# Fitting a nanobody to an HNH domain-containing protein, one substitution at a time

Target, an HNH domain-containing protein from a Bacteroidota bacterium: MKENDFLCPQCRGQLKPNNKIIFSVKTKDGSVGLMLLSPHLGEYSVVKHKSFKLIDGEHLEVYCPICHENLGDQHEHKDLAKVLMINGEDKEYEIVFSLIVGQKCTYKVLGEDVEPFGEDADEYFNFWGEAPAY

Starting binder, a nanobody: QVQLQESGGGLVQPGGSLRLSCAASGSLSRSNLRGWYRQTPGNQRELVATISSGGTADYADSLKGRFTISRENAENTVYLQMNSLKPEDTAIYYCKYKTLSRYRPAIEYWGQGTQVTVSS

Computed backbone of the complex, before any changes:
């Protein structure tokens, strides 16, 4: 059976070469590092080097490690980013996730249908160009 | 338009159990996020649990292990099973129905609330 693939929406490079999705990340203070995330939607474990510190509540810049596209620019909402996912049935989804450290929300999108994940999934509405309700 | 009907609240002794129900009717959305929130006097509503139309459940960290959210699609009803109840669980419990769509604004619907009182 095919596992899920994760792609950059700009270059379509594979972001999950093994068991982890890889992003290049920049913090507010300008620190840079790699973040390795679970490919399982609704799991929010993070693997990174111990010297790379993340502060809860901070807005991150998240980049494709291949083409360097800012993944926040791939979504209309300022606090959300987007990648693509191809499941084992070759269906292509948009995966929308939070740029806010510690915020546990992910949205699997196909056409008009939205499947939310995470305990913070009620934080966002009107994904497409509208400001969040707070 | 979505209408919500809550039931199952009441008075219970510490250590007891209750099961809350929230039936939805009307023009239901295909994608939605439903859940339970609770509120004590003088405080903001706090998340208890959510469940998506796809069946994914999530819980507030402090309540994991004691409360279980589930849904019955045939009756469009969401349940909150509350076990090992403590006096601090005393609150008004509200069910919530949030429509989800990629292109349409979300609309939130709330129940009227049901009182849960945990007292000896």
């Amino acid at each position: 059976m095919k596992e899920n693939d994760f792609l950059c929406p700009q270059c379509r490079g594979q972001l999950k070469p093994n068991n982890k999705i890889i992003f290049s990340v920049k913090t507010k203070d300008g620190s840079v590092g790699l973040m390795l995330l679970s490919p399982h939607l609704g799991e929010y474990s993070v693997v990174k080097h111990k010297s790379f510190k993340l502060i809860d509540g901070e807005h991150l810049e998240v980049y494709c490690p291949i083409c360097h596209e800012n993944l926040g620019d791939q979504h209309e909402h300022k606090d959300l980013a987007k990648v693509l996912m191809i499941n084992g049935e070759d269906k292509e989804y948009e995966i929308v996730f939070s740029l806010i450290v510690g915020q546990k929300c992910t949205y699997k999108v196909l056409g008009e249908d939205v499947e939310p994940f995470g305990e913070d999934a009620d934080e966002y509405f009107n994904f497409w160009g509208e400001a969040p309700a707070y | 338009q979505v209408q919500l009907q809550e039931s199952g609240g009441g008075l219970v002794q510490p250590g007891g159990s209750l099961r809350l129900s929230c039936a939805a009717s009307g023009s239901l959305s295909r994608s939605n996020l439903r859940g339970w929130y609770r509120q004590t006097p003088g405080n903001q509503r706090e998340l208890v649990a959510t469940i998506s139309s796809g069946g994914t459940a999530d819980y507030a960290d402090s309540l994991k292990g004691r409360f279980t959210i589930s849904r019955e699609n045939a009756e469009n009803t969401v349940y909150l099973q509350m076990n090992s109840l403590k006096p601090e669980d005393t609150a008004i419990y509200y069910c919530k129905y949030k429509t989800l769509s990629r292109y349409r604004p979300a609309i939130e619907y709330w129940g009227q609330g049901t009182q849960v009182t945990v007292s000896s």

## The site

Residues are numbered sequentially along each chain, so the nanobody numbers follow no antibody scheme. The structures are modelled, and every verdict on binding rests on a computed prediction of the interface, not on a measurement.

The target offers a mixed surface. Acidic residues (Glu94, Glu112, Asp113, Glu115, Glu119, Asp122) lie among greasy ones (Val109, Val114, Pro116, Phe117, Phe125, Phe127, Trp128). The starting nanobody meets it with all three of its variable loops. In the first, binder Arg30 pairs with target Asp113, Ser31 hydrogen-bonds to the backbone of Val114, and Leu33 rests against Pro116 and Asp122. In the second, Ser52 touches Pro116, Thr56 touches Phe117, and Asp58 bonds to the backbone of Gly118, close to Glu119. The third contributes most: Lys96 and Lys98 form salt bridges with Asp122, Leu100 sits against Pro116, Arg102 pairs with Glu94, and Arg104 pairs with Glu112.

Each step below changes the working design, and a change is kept only if the prediction improves.

## Step 1: histidine in place of Leu100

Binding is evaluated computationally for histidine in place of Leu100, which is predicted to hurt it badly. The working design stays as it is. Leu100, in the third loop, lies against target Pro116. With histidine the model gives no trustworthy placement, so the new contacts cannot be read. A plausible reason is polarity: histidine is a poorer match than leucine for a nonpolar proline.

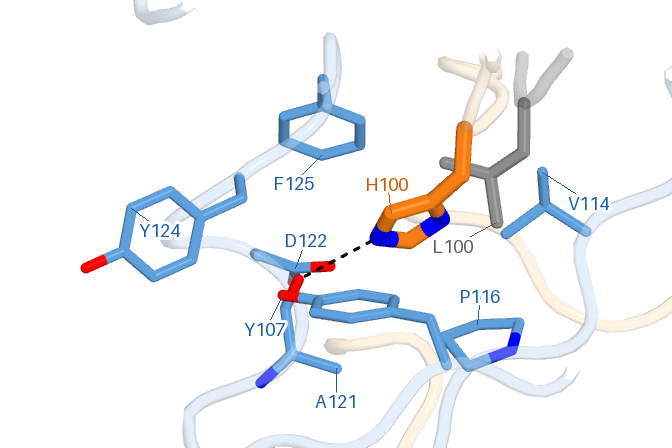
Histidine in place of Leu100, with the old side chain gray, the new one orange and target residues, including Pro116 and Val114, blue. Dashes in these pictures mark polar contacts in a single prediction; the text follows the consensus of the predictions, so the two can differ.

## Step 2: tyrosine in place of Arg102

Relative to the working design, the variant with tyrosine in place of Arg102 is predicted to bind far better, and it becomes the new working design. Arg102 pairs with target Glu94 and touches Val109, Glu112 and Trp128. Tyr102 gives up the salt bridge, hydrogen-bonds to His75, and lies against Val109, Glu112, Val114 and Phe127. The mutual backbone hydrogen bond with Glu112 remains. Nearby, binder Tyr103 gains contact with Gly111, and Ala106 now shares a backbone hydrogen bond with Phe125 instead of bonding to Asn126. The likely gain is an aromatic side chain among nonpolar neighbors.

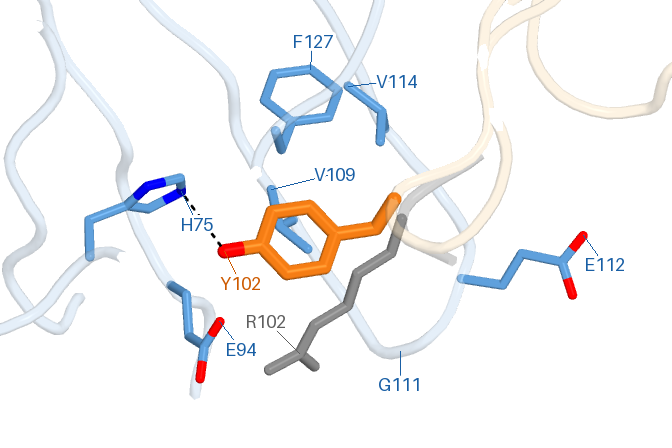
Tyrosine in place of Arg102, near target His75, Glu94, Val109, Glu112, Val114 and Phe127.

## Step 3: arginine in place of Leu33 and arginine in place of Lys98

For the variant with arginine at both 33 and 98, binding to the target is predicted to deteriorate sharply, so neither substitution is carried forward. In the working design Leu33 rests against target Pro116, Ala121 and Asp122, while Lys98 forms a salt bridge with Asp122 and hydrogen-bonds to the backbone of Asp122 and Tyr124. The variant's own pose is too uncertain to interpret. Arginine for leucine puts charge where a nonpolar side chain meets proline, which may be costly, but the pair does not show which change matters.

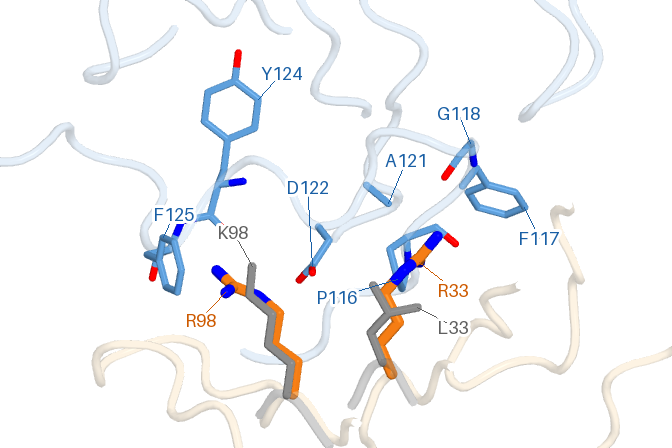
Arginine in place of Leu33 and Lys98, laid onto the earlier design's pose, near target Pro116, Ala121, Asp122 and Phe125.

## Step 4: asparagine in place of Asp58, arginine in place of Tyr102 and glutamate in place of Arg104

Binding is evaluated computationally for this triple substitution, which is predicted to hurt it. The working design is unchanged. Asn58 keeps its contact with target Gly118 but loses the hydrogen bond to that residue's backbone. Arg102 regains the salt bridge with Glu94, yet loses most of tyrosine's contacts and comes near the like-charged Lys82. Glu104 gives up the salt bridge with Glu112 and finds only slight contact with Phe125 and Trp128. Reversing the charge at 104, opposite an acidic residue, is a likely handicap, though the three effects cannot be separated.

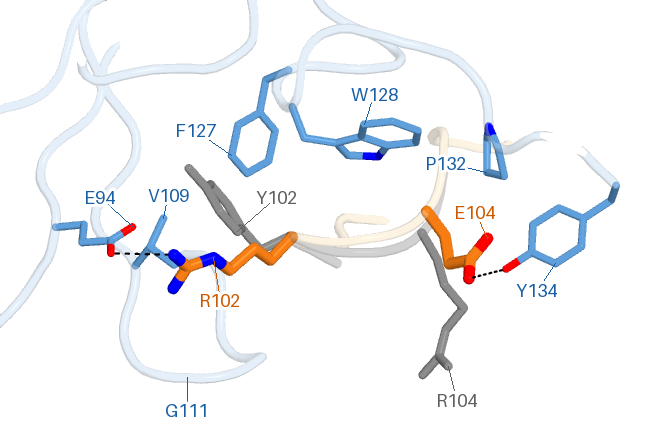
Arginine in place of Tyr102 and glutamate in place of Arg104, near target Glu94, Val109 and Trp128.

## Step 5: glutamate in place of Gly54, asparagine in place of Asp58 and arginine in place of Tyr102

Relative to the working design, this triple variant is predicted to bind worse, and it is set aside. Glu54 now lies against target Glu115, an unpromising meeting of two negative charges. Asn58 touches Gly118 and Glu119 without the earlier backbone hydrogen bond. Arg102 recovers its salt bridge with Glu94 and its contact with Trp128, but the tyrosine's contacts with His75, Val114 and Phe127 disappear. Any of the three could be responsible.

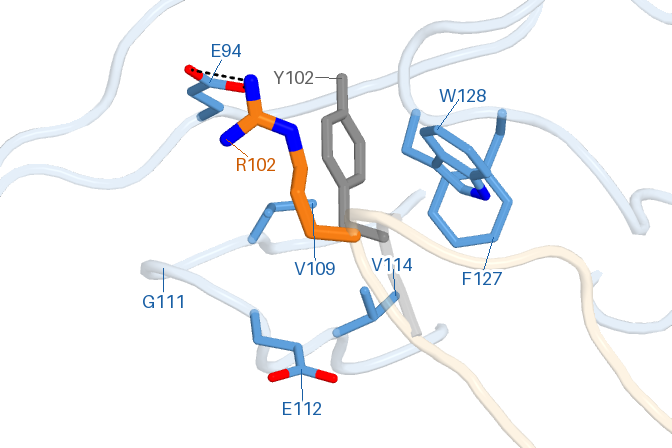
Arginine in place of Tyr102, near target Glu94, Val109, Glu112, Val114, Phe127 and Trp128.

## Step 6: arginine in place of Lys98

For the variant with arginine in place of Lys98, binding to the target is predicted to deteriorate sharply, and lysine stays. This is a single change that preserves the positive charge. Arg98 still hydrogen-bonds to the backbone of target Asp122 and Tyr124, and it lies against Asp122 and Phe125, but the salt bridge with Asp122 is no longer seen. Binder Tyr103 also loses its contact with Gly111. These modest differences do not fully explain so large a predicted loss.

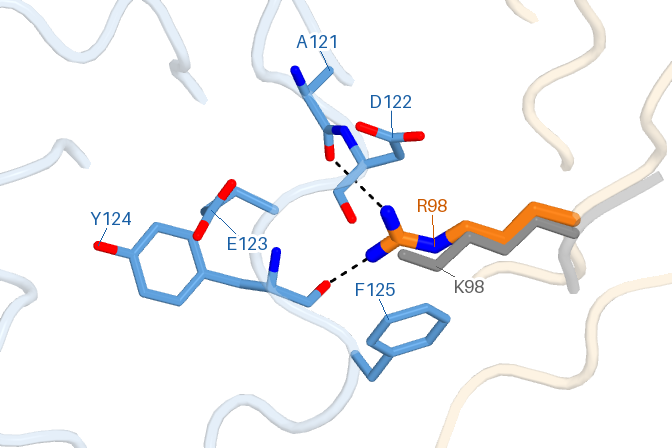
Arginine in place of Lys98, near target Asp122, Tyr124 and Phe125.

## Step 7: phenylalanine in place of Leu100

Binding is evaluated computationally for phenylalanine in place of Leu100, which is predicted to hurt it badly. Leucine remains in the working design. Phenylalanine is nonpolar too, so polarity cannot be the objection here. It is bulkier, and may not fit beside target Pro116 while the rest of the binder stays the same. That is a guess, because the modelled complex is not settled enough to show where the ring goes.

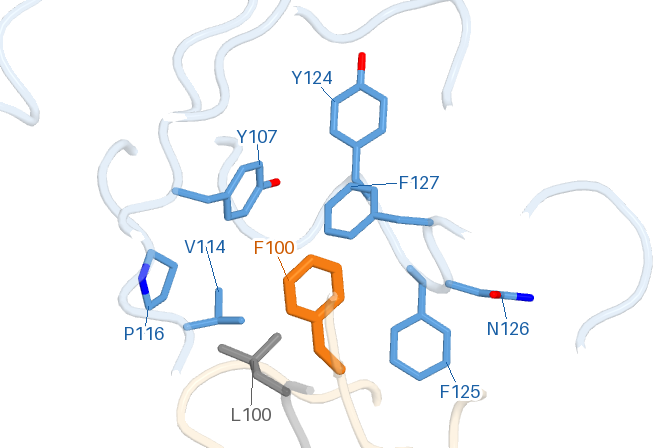
Phenylalanine in place of Leu100, near target Tyr107, Val114, Pro116 and Phe127.

## Step 8: arginine in place of Lys98 and phenylalanine in place of Leu100

Relative to the working design, the variant carrying both Arg98 and Phe100 is predicted to bind far worse, and neither is kept. Each has already been tried alone with a similarly poor prediction, and pairing them does not rescue either. The working design's Lys98 contacts with target Asp122 and Tyr124, and its Leu100 contact with Pro116, have no reliable counterpart in the variant's model, so the contacts offer no explanation.

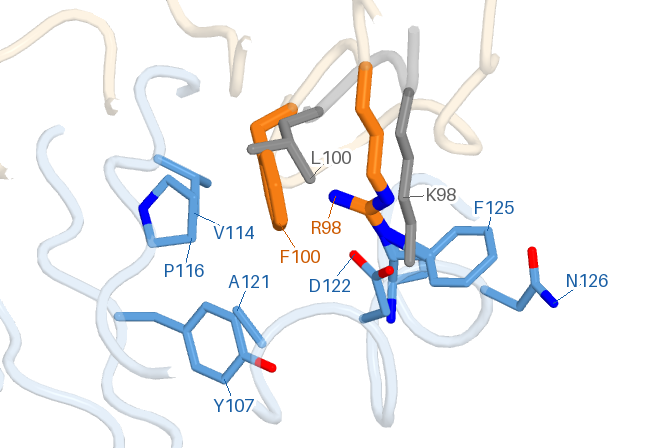
Arginine in place of Lys98 and phenylalanine in place of Leu100, near target Tyr107, Val114, Pro116 and Asp122.

## Step 9: glycine in place of Leu33, glycine in place of Ser52 and histidine in place of Ser101

For this triple variant, binding to the target is predicted to deteriorate sharply, and the working design stands. Leu33 and Ser52 both touch target Pro116, and Ser101 hydrogen-bonds to Glu112. Glycine has no side chain to replace the first two contacts, which probably contributes to the loss. How much belongs to each position is unknown, and the model cannot place the altered interface with confidence.

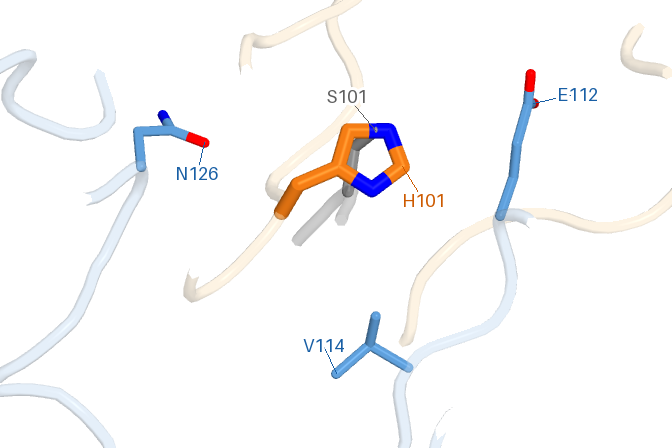
Histidine in place of Ser101, near target Glu112, Val114 and Asn126.

## Step 10: tyrosine in place of Asp58, arginine in place of Lys98 and phenylalanine in place of Leu100

Binding is evaluated computationally for this triple substitution, which is predicted to help it. All three changes are carried forward. Tyr58 gives up the hydrogen bond to the backbone of target Gly118 and lies against Glu119. Arg98 keeps its hydrogen bonds to the backbone of Asp122 and Tyr124, while Phe100 reaches Tyr107, Val114, Pro116 and Phe127. There are losses: Leu33 no longer touches Ala121 or Asp122, and binder Tyr37 loses its hydrogen bond to Asp122.

The previous pairing of Arg98 and Phe100 differs from this variant only at 58, so tyrosine there makes the predicted difference in that setting. Its large, uncharged side chain beside Glu119 may be part of the reason.

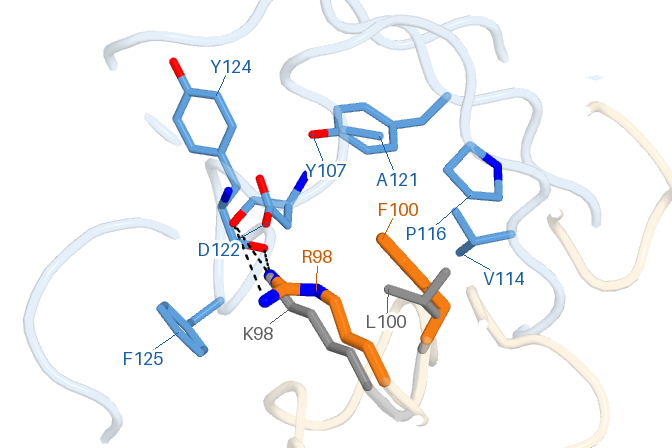
Arginine in place of Lys98 and phenylalanine in place of Leu100, near target Tyr107, Val114, Pro116, Asp122 and Phe125.

## Step 11: arginine in place of Leu33 and isoleucine in place of Ala57

Relative to the working design, the variant with Arg33 and Ile57 is predicted to bind far worse, so both are dropped. Leu33 still rests against target Pro116, whereas Ala57 has no lasting contact with the target. A charged side chain in place of leucine is the likelier problem, but this pair alone cannot prove it, and the variant has no dependable pose to inspect.

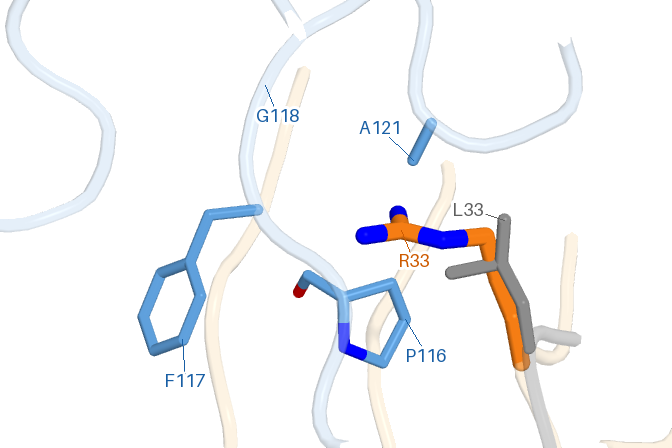
Arginine in place of Leu33, laid onto the earlier design's pose, near target Pro116, Phe117 and Ala121.

## Step 12: arginine in place of Tyr102

For the variant with arginine in place of Tyr102, binding to the target is predicted to deteriorate, and tyrosine stays. This time the change is isolated. Arg102 gains a salt bridge with target Glu94, a hydrogen bond to the backbone of Gly111, and contact with Trp128. It loses His75, Val114 and Phe127, while binder Ser101 and Arg104 lose their bonds to Glu112. The added polar contacts apparently do not repay the loss of the aromatic ring and its neighbors' bonds.

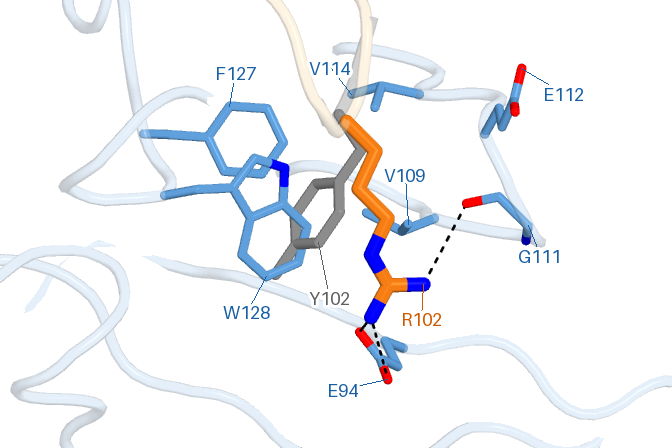
Arginine in place of Tyr102, near target Glu94, Gly111, Glu112, Val114, Phe127 and Trp128.

## Step 13: tryptophan in place of Pro105 and isoleucine in place of Ala106

Binding is evaluated computationally for this double substitution, which is predicted to hurt it badly. The working design is retained. Pro105 touches target Trp128, and Ala106 touches Phe125 while sharing a backbone hydrogen bond with it. Both replacements are larger, and crowding is a reasonable suspicion, but the uncertain model neither confirms it nor separates the two.

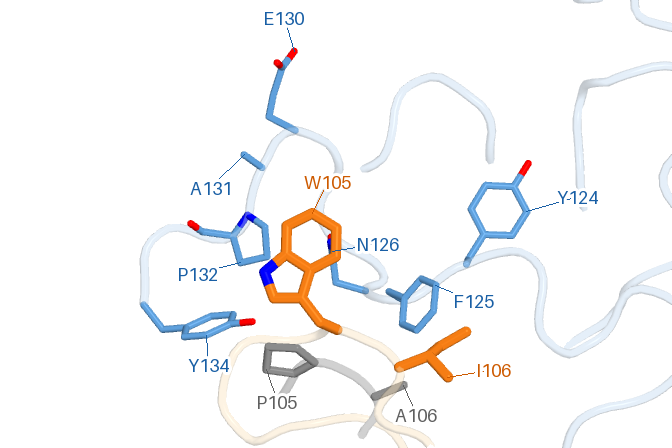
Tryptophan in place of Pro105 and isoleucine in place of Ala106, laid onto the earlier design's pose, near target Phe125 and Asn126.

## Step 14: histidine in place of Leu33

Relative to the working design, the variant with histidine in place of Leu33 is predicted to bind far worse, and leucine is kept. Here position 33 is tested alone. Leucine's contact is with target Pro116, and a more polar side chain is probably a poor substitute against that nonpolar surface. Where the histidine would settle remains unclear.

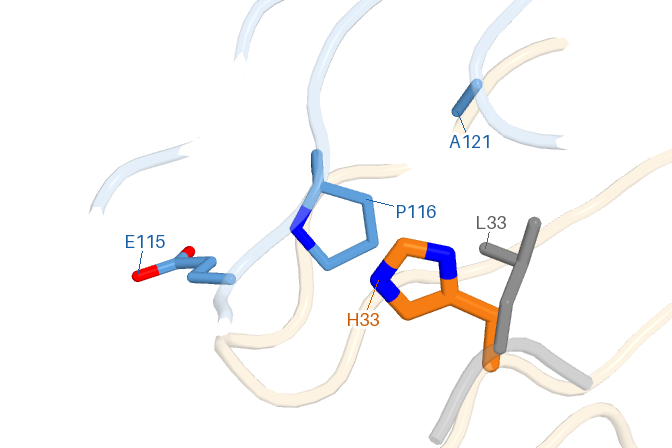
Histidine in place of Leu33, laid onto the earlier design's pose, near target Glu115, Pro116 and Ala121.

## Step 15: proline in place of Ala106

For the variant with proline in place of Ala106, binding to the target is predicted to deteriorate sharply, and alanine remains. Pro106 still touches target Phe125, and neighboring Pro105 gains contact with it as well. What disappears is the mutual backbone hydrogen bond between position 106 and Phe125. That loss is the likeliest visible reason, since the nonpolar contact survives.

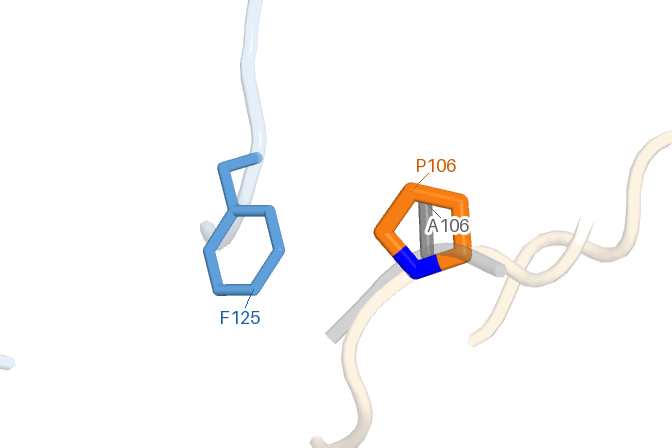
Proline in place of Ala106, near target Phe125.

## Step 16: methionine in place of Arg34 and isoleucine in place of Ala57

Binding is evaluated computationally for this double substitution, which is predicted to help it. Both changes join the working design. Neither position has a lasting contact with the target, before or after. The differences appear nearby: binder Ser52 and the backbone of Gly54 each gain a hydrogen bond to target Glu115, while Phe100 loses contact with Phe127. Any benefit from the new side chains is therefore indirect, and the contacts do not show how it arises or which change supplies it.

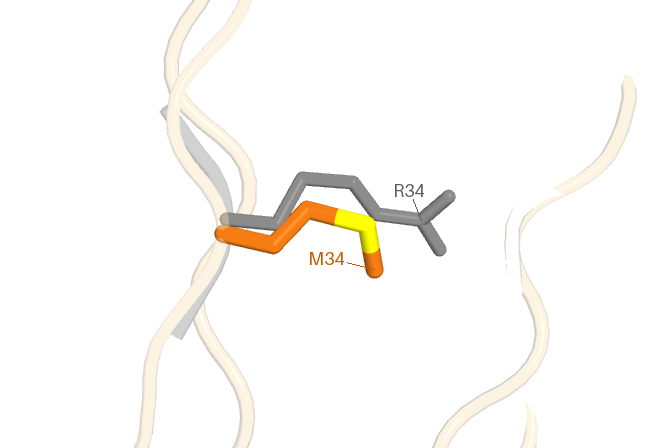
Methionine in place of Arg34, with no target residue close enough to be drawn.

## Step 17: tyrosine in place of Ser31, serine in place of Gly55 and leucine in place of Tyr102

Relative to the working design, this triple variant is predicted to bind far worse, and none of it is kept. Ser31 hydrogen-bonds to the backbone of target Val114, Gly55 lies near Glu115 with little contact, and Tyr102 bonds to His75 among several nonpolar neighbors. Leucine is nonpolar but cannot replace tyrosine's hydrogen bond or aromatic ring, a probable weakness. The other two changes may matter as well, and no reliable pose helps to decide.

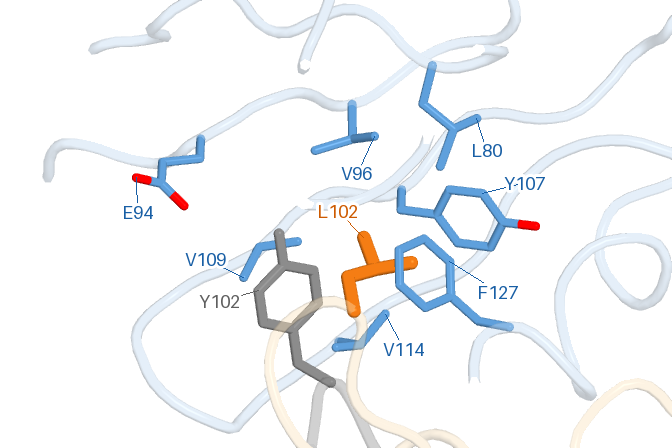
Leucine in place of Tyr102, near target Glu94, Val109, Val114 and Phe127.

## Step 18: alanine in place of Tyr58 and aspartate in place of Glu108

For the variant with Ala58 and Asp108, binding to the target is predicted to deteriorate sharply, and the working design holds. Tyr58 touches and hydrogen-bonds to target Glu119, neither of which alanine's small side chain can reproduce. Glu108 touches Phe125 but sits near the like-charged Asp122, and aspartate keeps that negative charge. Losing the tyrosine is a plausible main cause, though the two changes are not separated and the modelled interface is unreliable.

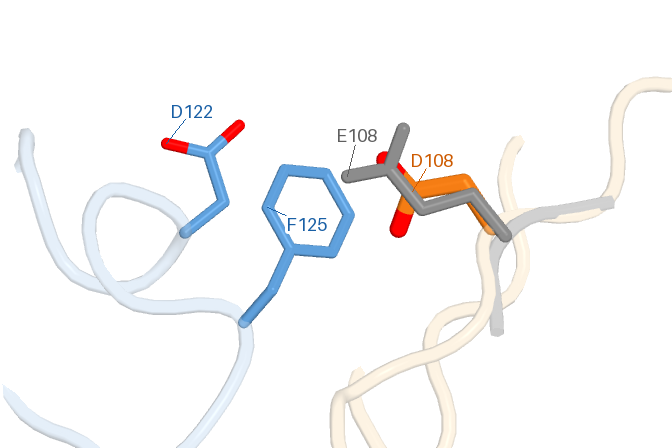
Aspartate in place of Glu108, laid onto the earlier design's pose, near target Asp122 and Phe125.

## The best design

The best design is the one reached at step 16. It differs from the start by Met34, Ile57, Tyr58, Arg98, Phe100 and Tyr102, and is predicted to bind far better than the starting nanobody.

Final binder: QVQLQESGGGLVQPGGSLRLSCAASGSLSRSNLMGWYRQTPGNQRELVATISSGGTIYYADSLKGRFTISRENAENTVYLQMNSLKPEDTAIYYCKYRTFSYYRPAIEYWGQGTQVTVSS

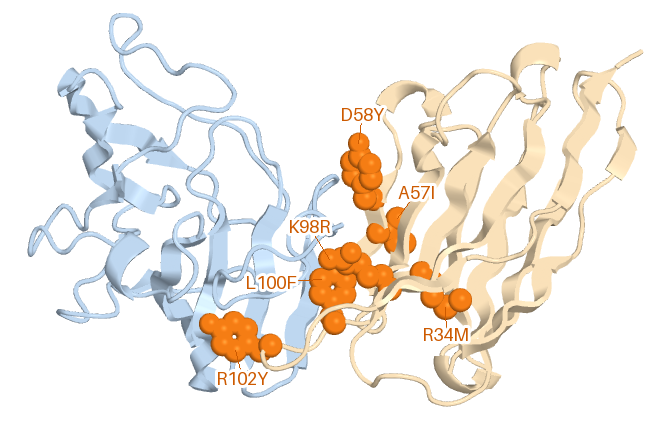
The whole final complex, with the target pale blue, the binder pale orange and the side chains that differ from the start shown as orange spheres.

## What this target wants from a binder

The predictions favor an aromatic, hydrogen-bonding side chain at binder position 102, where tyrosine meets target His75, Val109, Val114 and Phe127. Arginine there is predicted to be worse even with its salt bridge to Glu94. Position 33 favors leucine against Pro116: histidine alone fares badly in the predictions, as do the combinations containing arginine or glycine.

Positions 58, 98 and 100 are best considered together. Arg98 and Phe100 are predicted to fail singly and as a pair, but succeed alongside Tyr58, which meets Glu119. Tyr58 has not been tried without them. At 106, a small alanine that keeps its backbone bond to Phe125 is favored over proline, while isoleucine has been tested only beside another change.

Positive charges at 30, 96 and 104 suit the acidic Asp113, Asp122 and Glu112, although 30 and 96 are never varied and 104 is changed only in combination. The predictions favor avoiding added negative charge near Glu112 or Glu115, though both cases come from combinations, and avoiding polar replacements for leucine beside Pro116. They also caution against assuming that a new salt bridge will repay lost aromatic contact. Finally, Met34 and Ile57 are a reminder that positions away from the target may matter too, for reasons the contacts leave open.